# Side-chain replacements in a minibinder against integration host factor

The target is integration host factor from Paenibacillus.

Target sequence: MNKEQLIEEVYKSSGFSKKNSEKAVTQVLDSIFEALKQGKEVELVGFGKFNVRYRKARTGKSSKTGEKVSLPAGNIPVFTAGIALKEALN

Starting binder sequence: SNEKFALAIVRVIIDSAADKADKKMSKKGAKKLKKQLKKLEKKFTKAVKKGDKKKINKYLDKILAVVDAIKDGDPDFNVNQ

This is the structural model for those sequences.
């Protein structure tokens, strides 16, 4: 499912107009993007949480050569599903 | 439910807009716009719970208009005018 298909599903289920479904989906994605860029969290009650986790520099091995490689430190985006979403899958 | 997720989407939009207002304008200007968003969220929530499609769109349009005013840095915007 791509963004346009998601907008269509929101249109079908939300009571939003087509125009407002597009604006709402775009605005929520932009809001999440900007919050993570600032190191902030976004929690969607009943769904899950978006945040940023710091990953330490580490040493790994090339699967091709077996040689040690340096994997630099950096920030990674993380989604953590809430309990309601996890239970809905089972 | 679909009701719960619709309310959560709007909540994220409003929280992001409130944060932006605090960064882009005076405390007084931000408070005026945030007060409008709070009232609109309450009306939007009632419309969603009733399944009133016309009012759902009316209040979503108004919420997004206040969000646009915040992006434009317009502390005197009044969605009811």
């Amino acid at each position: 499912m791509n963004k346009e298909q998601l907008i269509e599903e929101v249109y079908k289920s939300s009571g939003f107009s087509k125009k407002n479904s597009e604006k709402a989906v775009t605005q929520v994605l932009d809001s999440i993007f900007e919050a993570l860029k600032q190191g902030k969290e976004v929690e969607l009650v009943g769904f899950g949480k978006f945040n940023v986790r710091y990953r330490k520099a580490r040493t790994g091995k090339s699967s091709k050569t077996g040689e040690k490689v340096s994997l630099p430190a950096g920030n990674i985006p993380v989604f953590t599903a809430g309990i309601a979403l996890k239970e809905a899958l089972n | 439910s679909n009701e719960k997720f619709a309310l959560a989407i709007v909540r994220v939009i409003i929280d992001s807009a409130a944060d932006k207002a605090d960064k882009k304008m005076s405390k007084k200007g931000a408070k005026k716009l945030k007060k409008q968003l709070k009232k609109l969220e309450k009306k939007f929530t009632k419309a969603v719970k009733k399944g009133d499609k016309k009012k759902i769109n009316k209040y979503l349009d108004k919420i997004l208009a206040v969000v646009d005013a915040i992006k434009d840095g317009d502390p005197d915007f009044n969605v009811n005018q």

All structures and binding changes described here come from computational prediction, and none has been measured.

## Helices 1 and 3 near target Phe16, Lys23 and Val28

Once the replacements isoleucine 9 to leucine, lysine 53 to histidine and leucine 60 to serine are introduced, the predicted interaction between binder and target weakens. In the starting design, Ile9 on helix 1 rests against target Val28, while on helix 3 Lys53 meets target Gly15 and Leu60 lies against target Phe16 and Asn20. The variant cannot be placed reliably on the target, so its contacts are unknown and no single replacement can be blamed. The starting design remains the current lead.

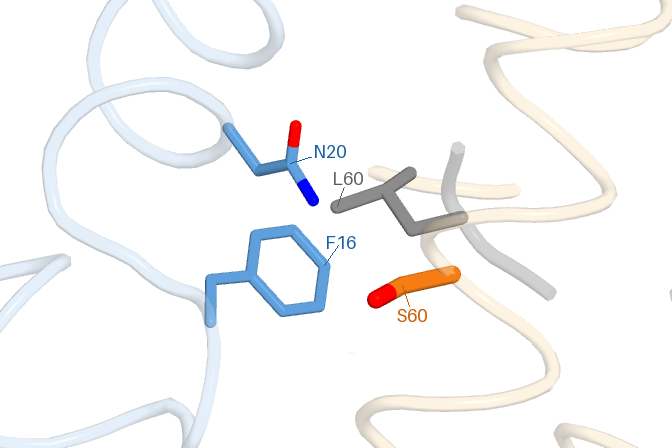
Binder leucine 60 to serine beside target Phe16 and Asn20, with the old side chain in gray, the new one in orange and target residues in blue. Each close-up shows one of several predicted models, with close polar atoms joined by dashes; the text goes by what most predictions agree on, which may be fewer bonds.

If we change aspartate 68 to asparagine, we see steady predicted binding. Asp68, on helix 3, only grazes target Lys23, and the neutral amide finds no lasting partner, although binder Leu64 now reaches target Gln27. The charge here appears to contribute little, and the replacement is not kept.

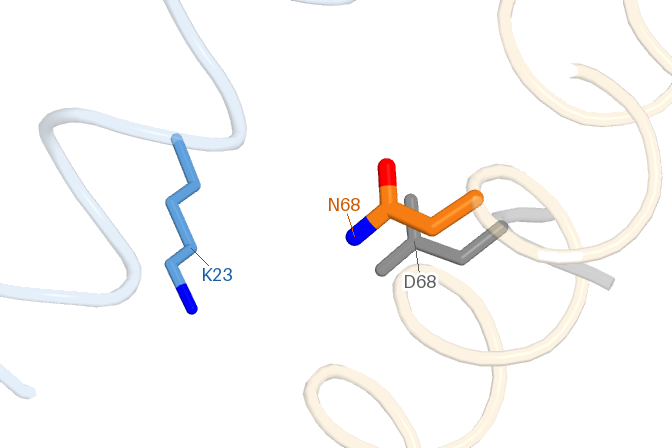
Binder aspartate 68 to asparagine, with target Lys23.

Changing leucine 60 to glycine in the binder is expected to lower affinity for the target. Glycine removes the side chain that covers target Phe16 and Asn20, and no dependable bound arrangement emerges. Both the lost nonpolar surface and glycine's tendency to loosen helices may contribute. Leu60 stays.

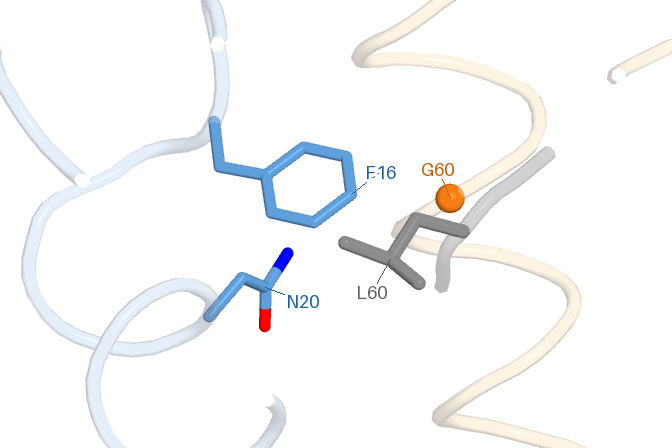
Binder leucine 60 to glycine, with target Phe16 and Asn20.

Of the current lead and a design changing alanine 8 to phenylalanine, neither is predicted to be the better binder. Ala8, on helix 1, just brushes target Leu44 and Val45, whereas the ring settles against Leu44. Binder Asn2 also gains a hydrogen bond to the backbone of target Ser13, and binder Phe5 meets target Val10. These added contacts bring no evident benefit, and alanine is retained.

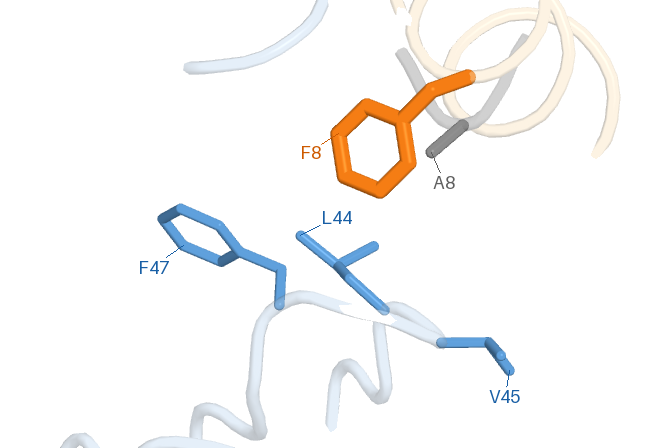
Binder alanine 8 to phenylalanine, with target Leu44, Val45 and Phe47.

With isoleucine 9 changed to methionine, the modelled interaction strengthens. Isoleucine lies against target Val28 alone, while methionine extends to Ala24 and Val25 as well. Its longer, flexible, unbranched chain probably fits this nonpolar stretch of target helix more fully. This design becomes the current lead.

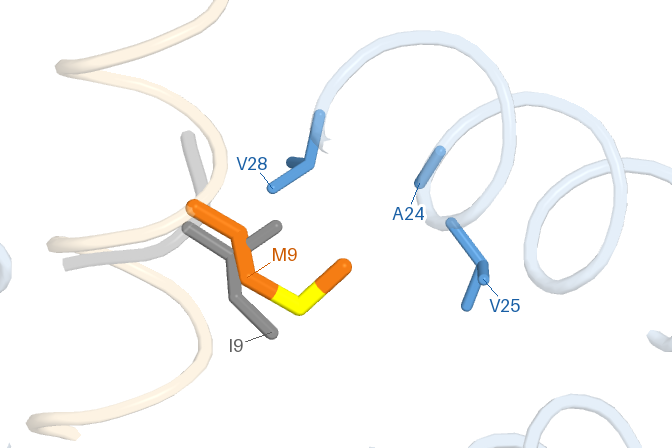
Binder isoleucine 9 to methionine, with target Ala24, Val25 and Val28.

## Helix 3 along target Asn20 and Gln27

If we change aspartate 61 to proline, the prediction is much looser binding. Asp61 forms a hydrogen bond with target Asn20, and the proline design has no trustworthy placement on the target. Proline cannot make that bond and also lacks the backbone NH that a helix needs, so the loss may reflect a distorted helix 3 as much as a missing contact. The current lead stands.

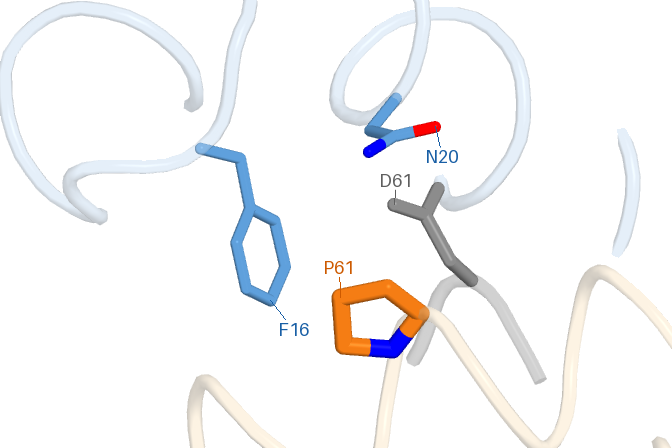
Binder aspartate 61 to proline, with target Phe16 and Asn20.

Changing lysine 71 to methionine is expected to lower affinity. The amino group of Lys71, farther along helix 3, donates a hydrogen bond to target Gln27. Methionine has similar reach but no donor, and makes only glancing contact with that residue. The polar tip therefore seems to be what matters, and lysine is kept.

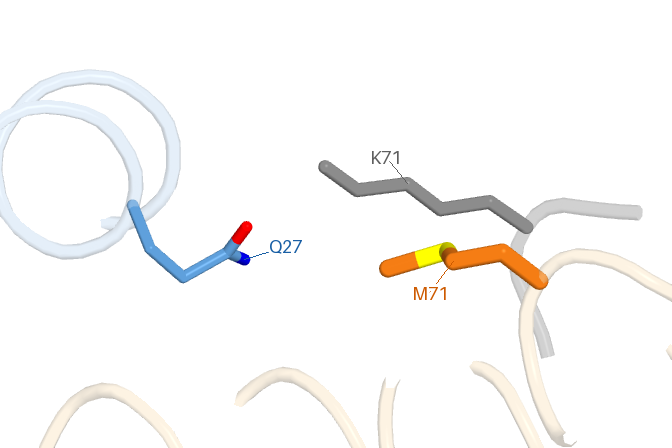
Binder lysine 71 to methionine, with target Gln27.

Between the current lead and a design changing aspartate 19 to alanine, phenylalanine 44 to tyrosine and leucine 64 to proline, the predicted better binder is the current lead, by a wide margin. In the lead, Asp19 on helix 1 forms a salt bridge with target Lys40, Phe44 on helix 2 touches target Phe16, and Leu64 leans on target Lys23. The variant's position on the target is unresolved. A proline within helix 3 is a plausible cause, but the lost charge and added hydroxyl could also contribute.

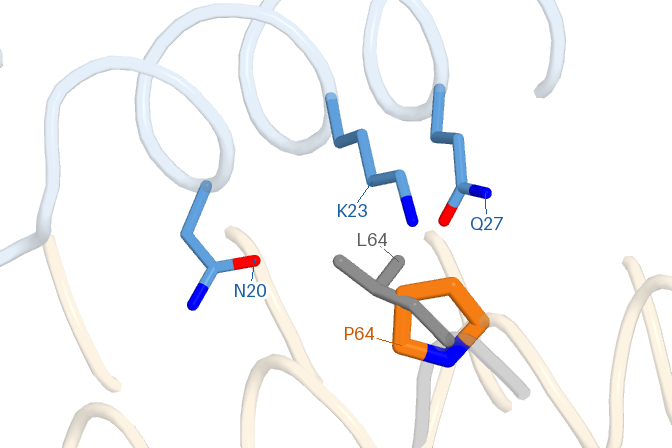
Binder leucine 64 to proline, with target Asn20, Lys23 and Gln27.

## The polar rim at target Gln38 and the helix 3 face

Once lysine 23 to arginine is introduced on helix 1, the predicted interaction strengthens. Binder Lys23 hydrogen bonds to target Gln38 but sits near the like charge of target Lys40. Arginine contacts target Glu34 and Gln38 only lightly, while binder Lys20 gains a salt bridge with Glu34. The benefit may thus be indirect, arising from rearranged charges at this edge. The design becomes the current lead.

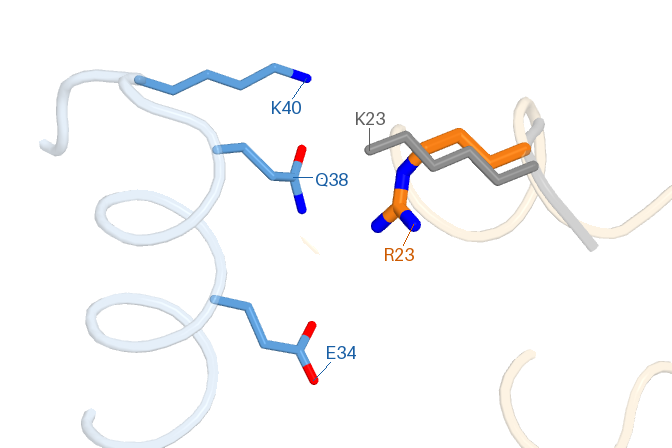
Binder lysine 23 to arginine, with target Glu34, Gln38 and Lys40.

If we change leucine 64 to phenylalanine, we see tighter binding in the model. Leucine reaches only target Lys23, whereas the ring spreads over Asn20, Lys23 and Ala24. A broad, flat side chain plausibly suits a surface formed by a small alanine and the carbon portions of its polar neighbours. Although binder Met9 loses contact with target Ala24 and Val25, Phe64 is carried forward.

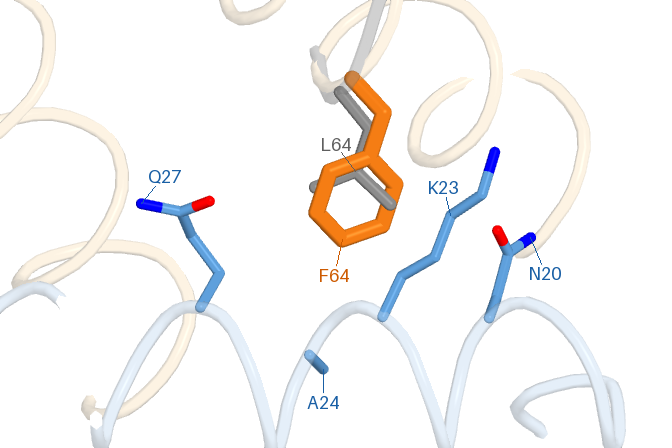
Binder leucine 64 to phenylalanine, with target Asn20, Lys23, Ala24 and Gln27.

Changing methionine 9 to isoleucine together with leucine 60 to alanine is expected to lower affinity. Met9, which by now touches target Phe16 and Val28, gives way to a residue that reaches only Val28. Ala60 keeps target Phe16 but loses Asn20. New contacts from binder Val12 to target Val28 and binder Phe64 to target Gln27 apparently do not compensate. Both replacements shorten a side chain's reach, in keeping with earlier results at these positions, and neither is adopted.

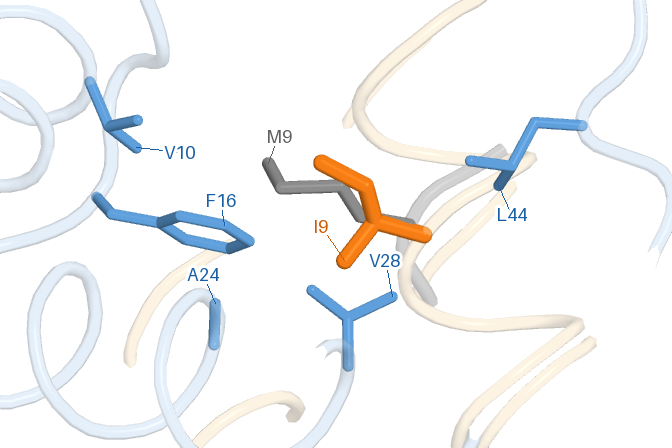
Binder methionine 9 to isoleucine, with target Val10, Phe16, Ala24, Val28 and Leu44.

Of the current lead and a design changing lysine 53 to histidine, neither is the better binder in the prediction. Both side chains lie against target Gly15, and binder Ala8 moves closer to target Leu44. Lysine is retained. This tolerance suggests that the loss in the first design came from position 9 or 60 rather than from His53.

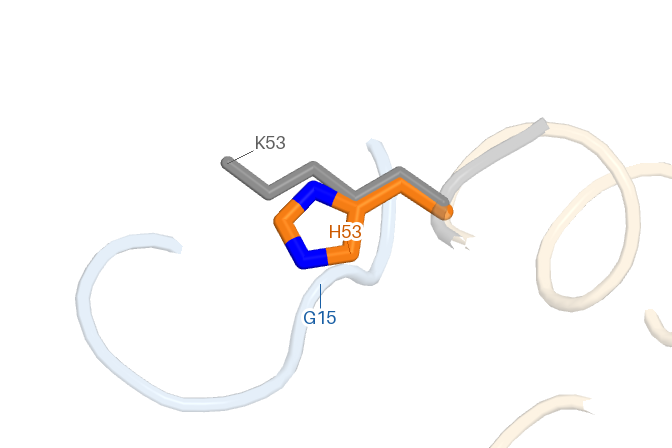
Binder lysine 53 to histidine, with target Gly15.

When arginine 23 to leucine, isoleucine 56 to glutamate and leucine 60 to phenylalanine are introduced together, the predicted interaction weakens greatly. In the current lead, Arg23 lies near target Lys40, while Ile56 and Leu60 both cover target Phe16, with Leu60 also touching Asn20. No credible complex is obtained for the variant, which is set aside. A carboxylate against an aromatic face is likely to be costly, and a ring at position 60 may crowd the site, but the effects cannot be separated.

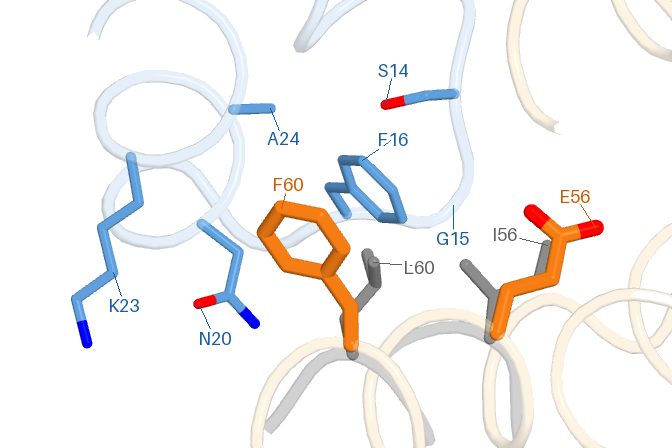
Binder leucine 60 to phenylalanine and isoleucine 56 to glutamate, with target Ser14, Gly15, Phe16, Asn20, Lys23 and Ala24.

## Helix 1, target Leu44 and the loop around target Gly15

If we change alanine 8 to methionine and asparagine 78 to aspartate, we see tighter predicted binding. Where alanine only skims target Leu44 and Val45, Met8 lies against Leu44 and Phe47, and binder Val12 shifts from target Val42 and Leu44 to Val28. Position 78, in a binder loop, has no persistent target contact in either form. Methionine may adapt to this nonpolar patch better than the rigid ring tried earlier, although an effect of Asp78 cannot be excluded. Both enter the current lead.

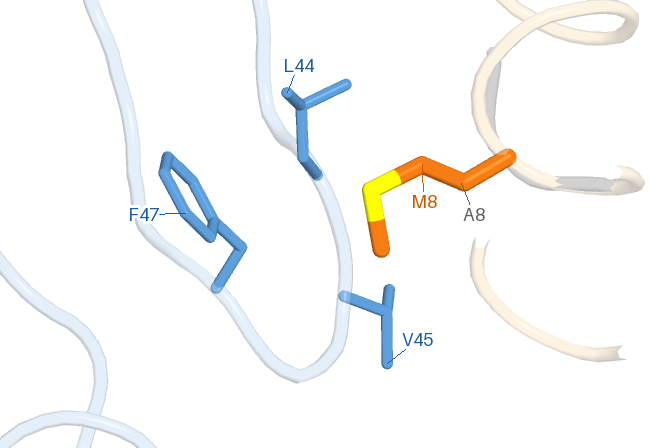
Binder alanine 8 to methionine, with target Leu44, Val45 and Phe47.

Changing serine 16 to glycine and valine 79 to alanine is expected to leave affinity intact. Glycine gives up the hydrogen bond from binder Ser16 to target Ser31, keeping only a faint contact, while binder Arg23 comes to rest on target Gln38. Loop position 79 has no regular partner before or after. The serine's bond appears dispensable, and the current lead is unchanged.

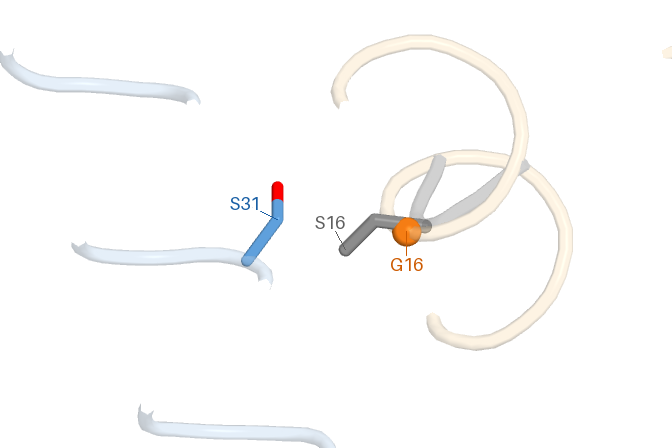
Binder serine 16 to glycine, with target Ser31.

Of the current lead and a design changing phenylalanine 5 to methionine, alanine 6 to glutamate and serine 16 to glycine, the predicted better binder is the variant. Met5 sits firmly against target Val10, which Phe5 only grazes. Ala6 touches target Phe16, and Glu6 keeps that contact, adds Ser14 and hydrogen bonds to the backbone of Gly15, where a carboxylate can accept from an exposed NH. Binder Met9 exchanges target Phe16 for Ala24 and Val25, and binder Arg23 hydrogen bonds to target Gln38. Gly16 again loses the bond to target Ser31. Since it made no evident difference in the preceding design, the gain probably lies with position 5, position 6 or both. All three replacements are carried forward.

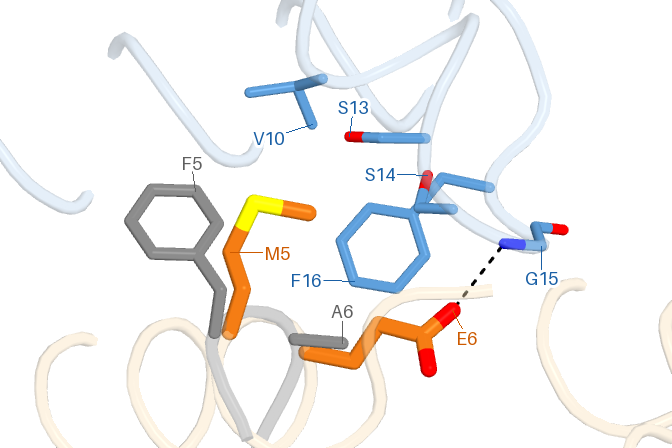
Binder alanine 6 to glutamate and phenylalanine 5 to methionine, with target Val10, Ser13, Ser14, Gly15 and Phe16.

Once lysine 53 to glutamate is introduced, the modelled interaction persists essentially unaltered. Glutamate lies against target Gly15 just as lysine and histidine do, which suggests that this contact is indifferent to charge. The current lead keeps its lysine.

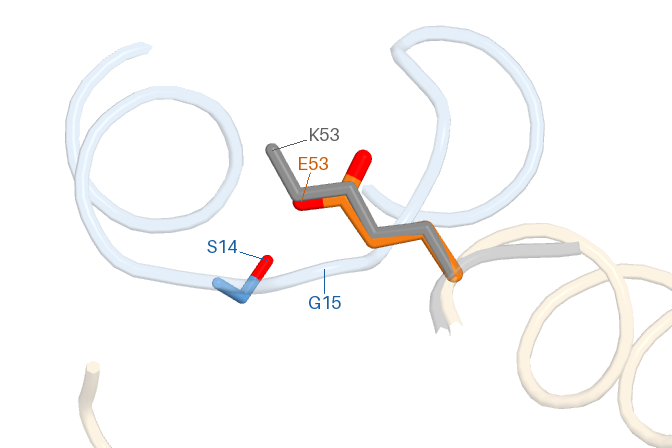
Binder lysine 53 to glutamate, with target Ser14 and Gly15.

If we change glutamate 6 to tyrosine and methionine 8 to valine, we see looser predicted binding. Tyr6 retains contact with target Ser14 and Phe16, but trades the backbone bond to Gly15 for one to Ser13. Val8, like Met8, touches target Leu44. Elsewhere, binder Met5 moves from target Val10 to Phe47, binder Met9 loses target Val10, and binder Val12 loses target Val28. Helix 1 seems less well seated, though either replacement could be responsible, and neither is kept.

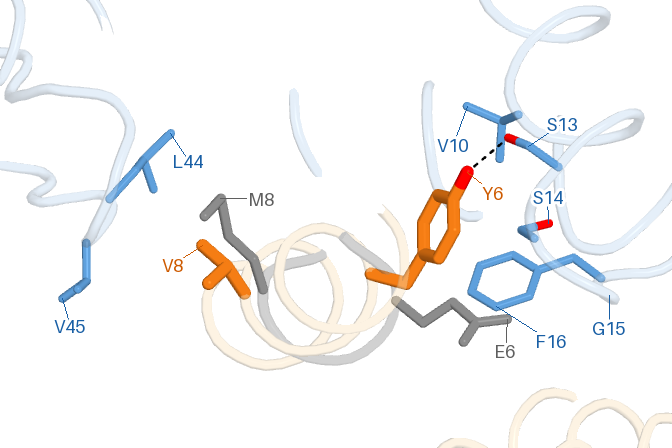
Binder glutamate 6 to tyrosine and methionine 8 to valine, with target Val10, Ser13, Ser14, Gly15, Phe16, Leu44 and Val45.

## The interface as a whole

The best design carries Met5, Glu6, Met8, Met9, Gly16, Arg23, Phe64 and Asp78. It is predicted to bind far better than the starting design, and its interface is modelled with confidence.

Final binder sequence: SNEKMELMMVRVIIDGAADKADRKMSKKGAKKLKKQLKKLEKKFTKAVKKGDKKKINKYLDKIFAVVDAIKDGDPDFDVNQ

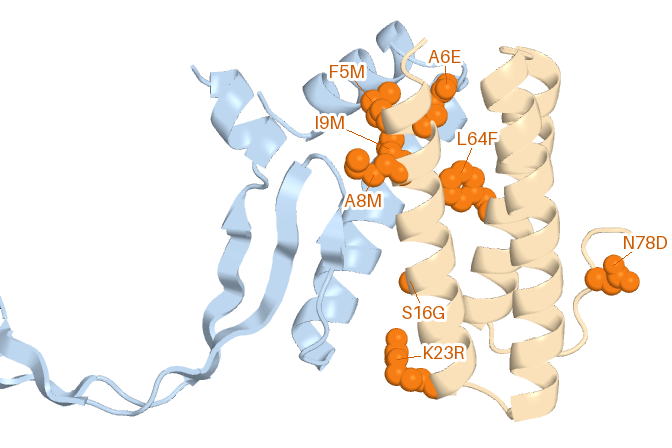
The final complex, with the target in pale blue, the binder in pale orange and side chains that differ from the start as orange spheres.

On binder helix 1, the predictions favor long, flexible nonpolar side chains. The clearest case is Met9, which joins binder Val12 and Ile13 around target Val28. Methionines at positions 5 and 8, facing target Val10 and Leu44, and a glutamate at position 6, facing the backbone of target Gly15, are supported only in combination with other replacements.

Target Phe16 appears to want nonpolar cover, supplied by binder Phe44, Ile56 and Leu60, and every design that replaces Leu60 fares worse. An aromatic ring at binder position 64 is favored over leucine against target Asn20, Lys23 and Ala24. Among polar positions, the predictions favor a hydrogen bond donor at 71 for target Gln27 and arginine over lysine at 23, near target Gln38. The best design also retains binder Asn57 and Asp61 against target Asn20, and binder Asp19 paired with target Lys40.

Binder positions 16, 53 and 68 tolerate the replacements tried. The predictions argue against trimming position 60, removing the polar tip at 71 and placing proline within helix 3, and, less directly, against putting a charge at position 56 on the face of target Phe16.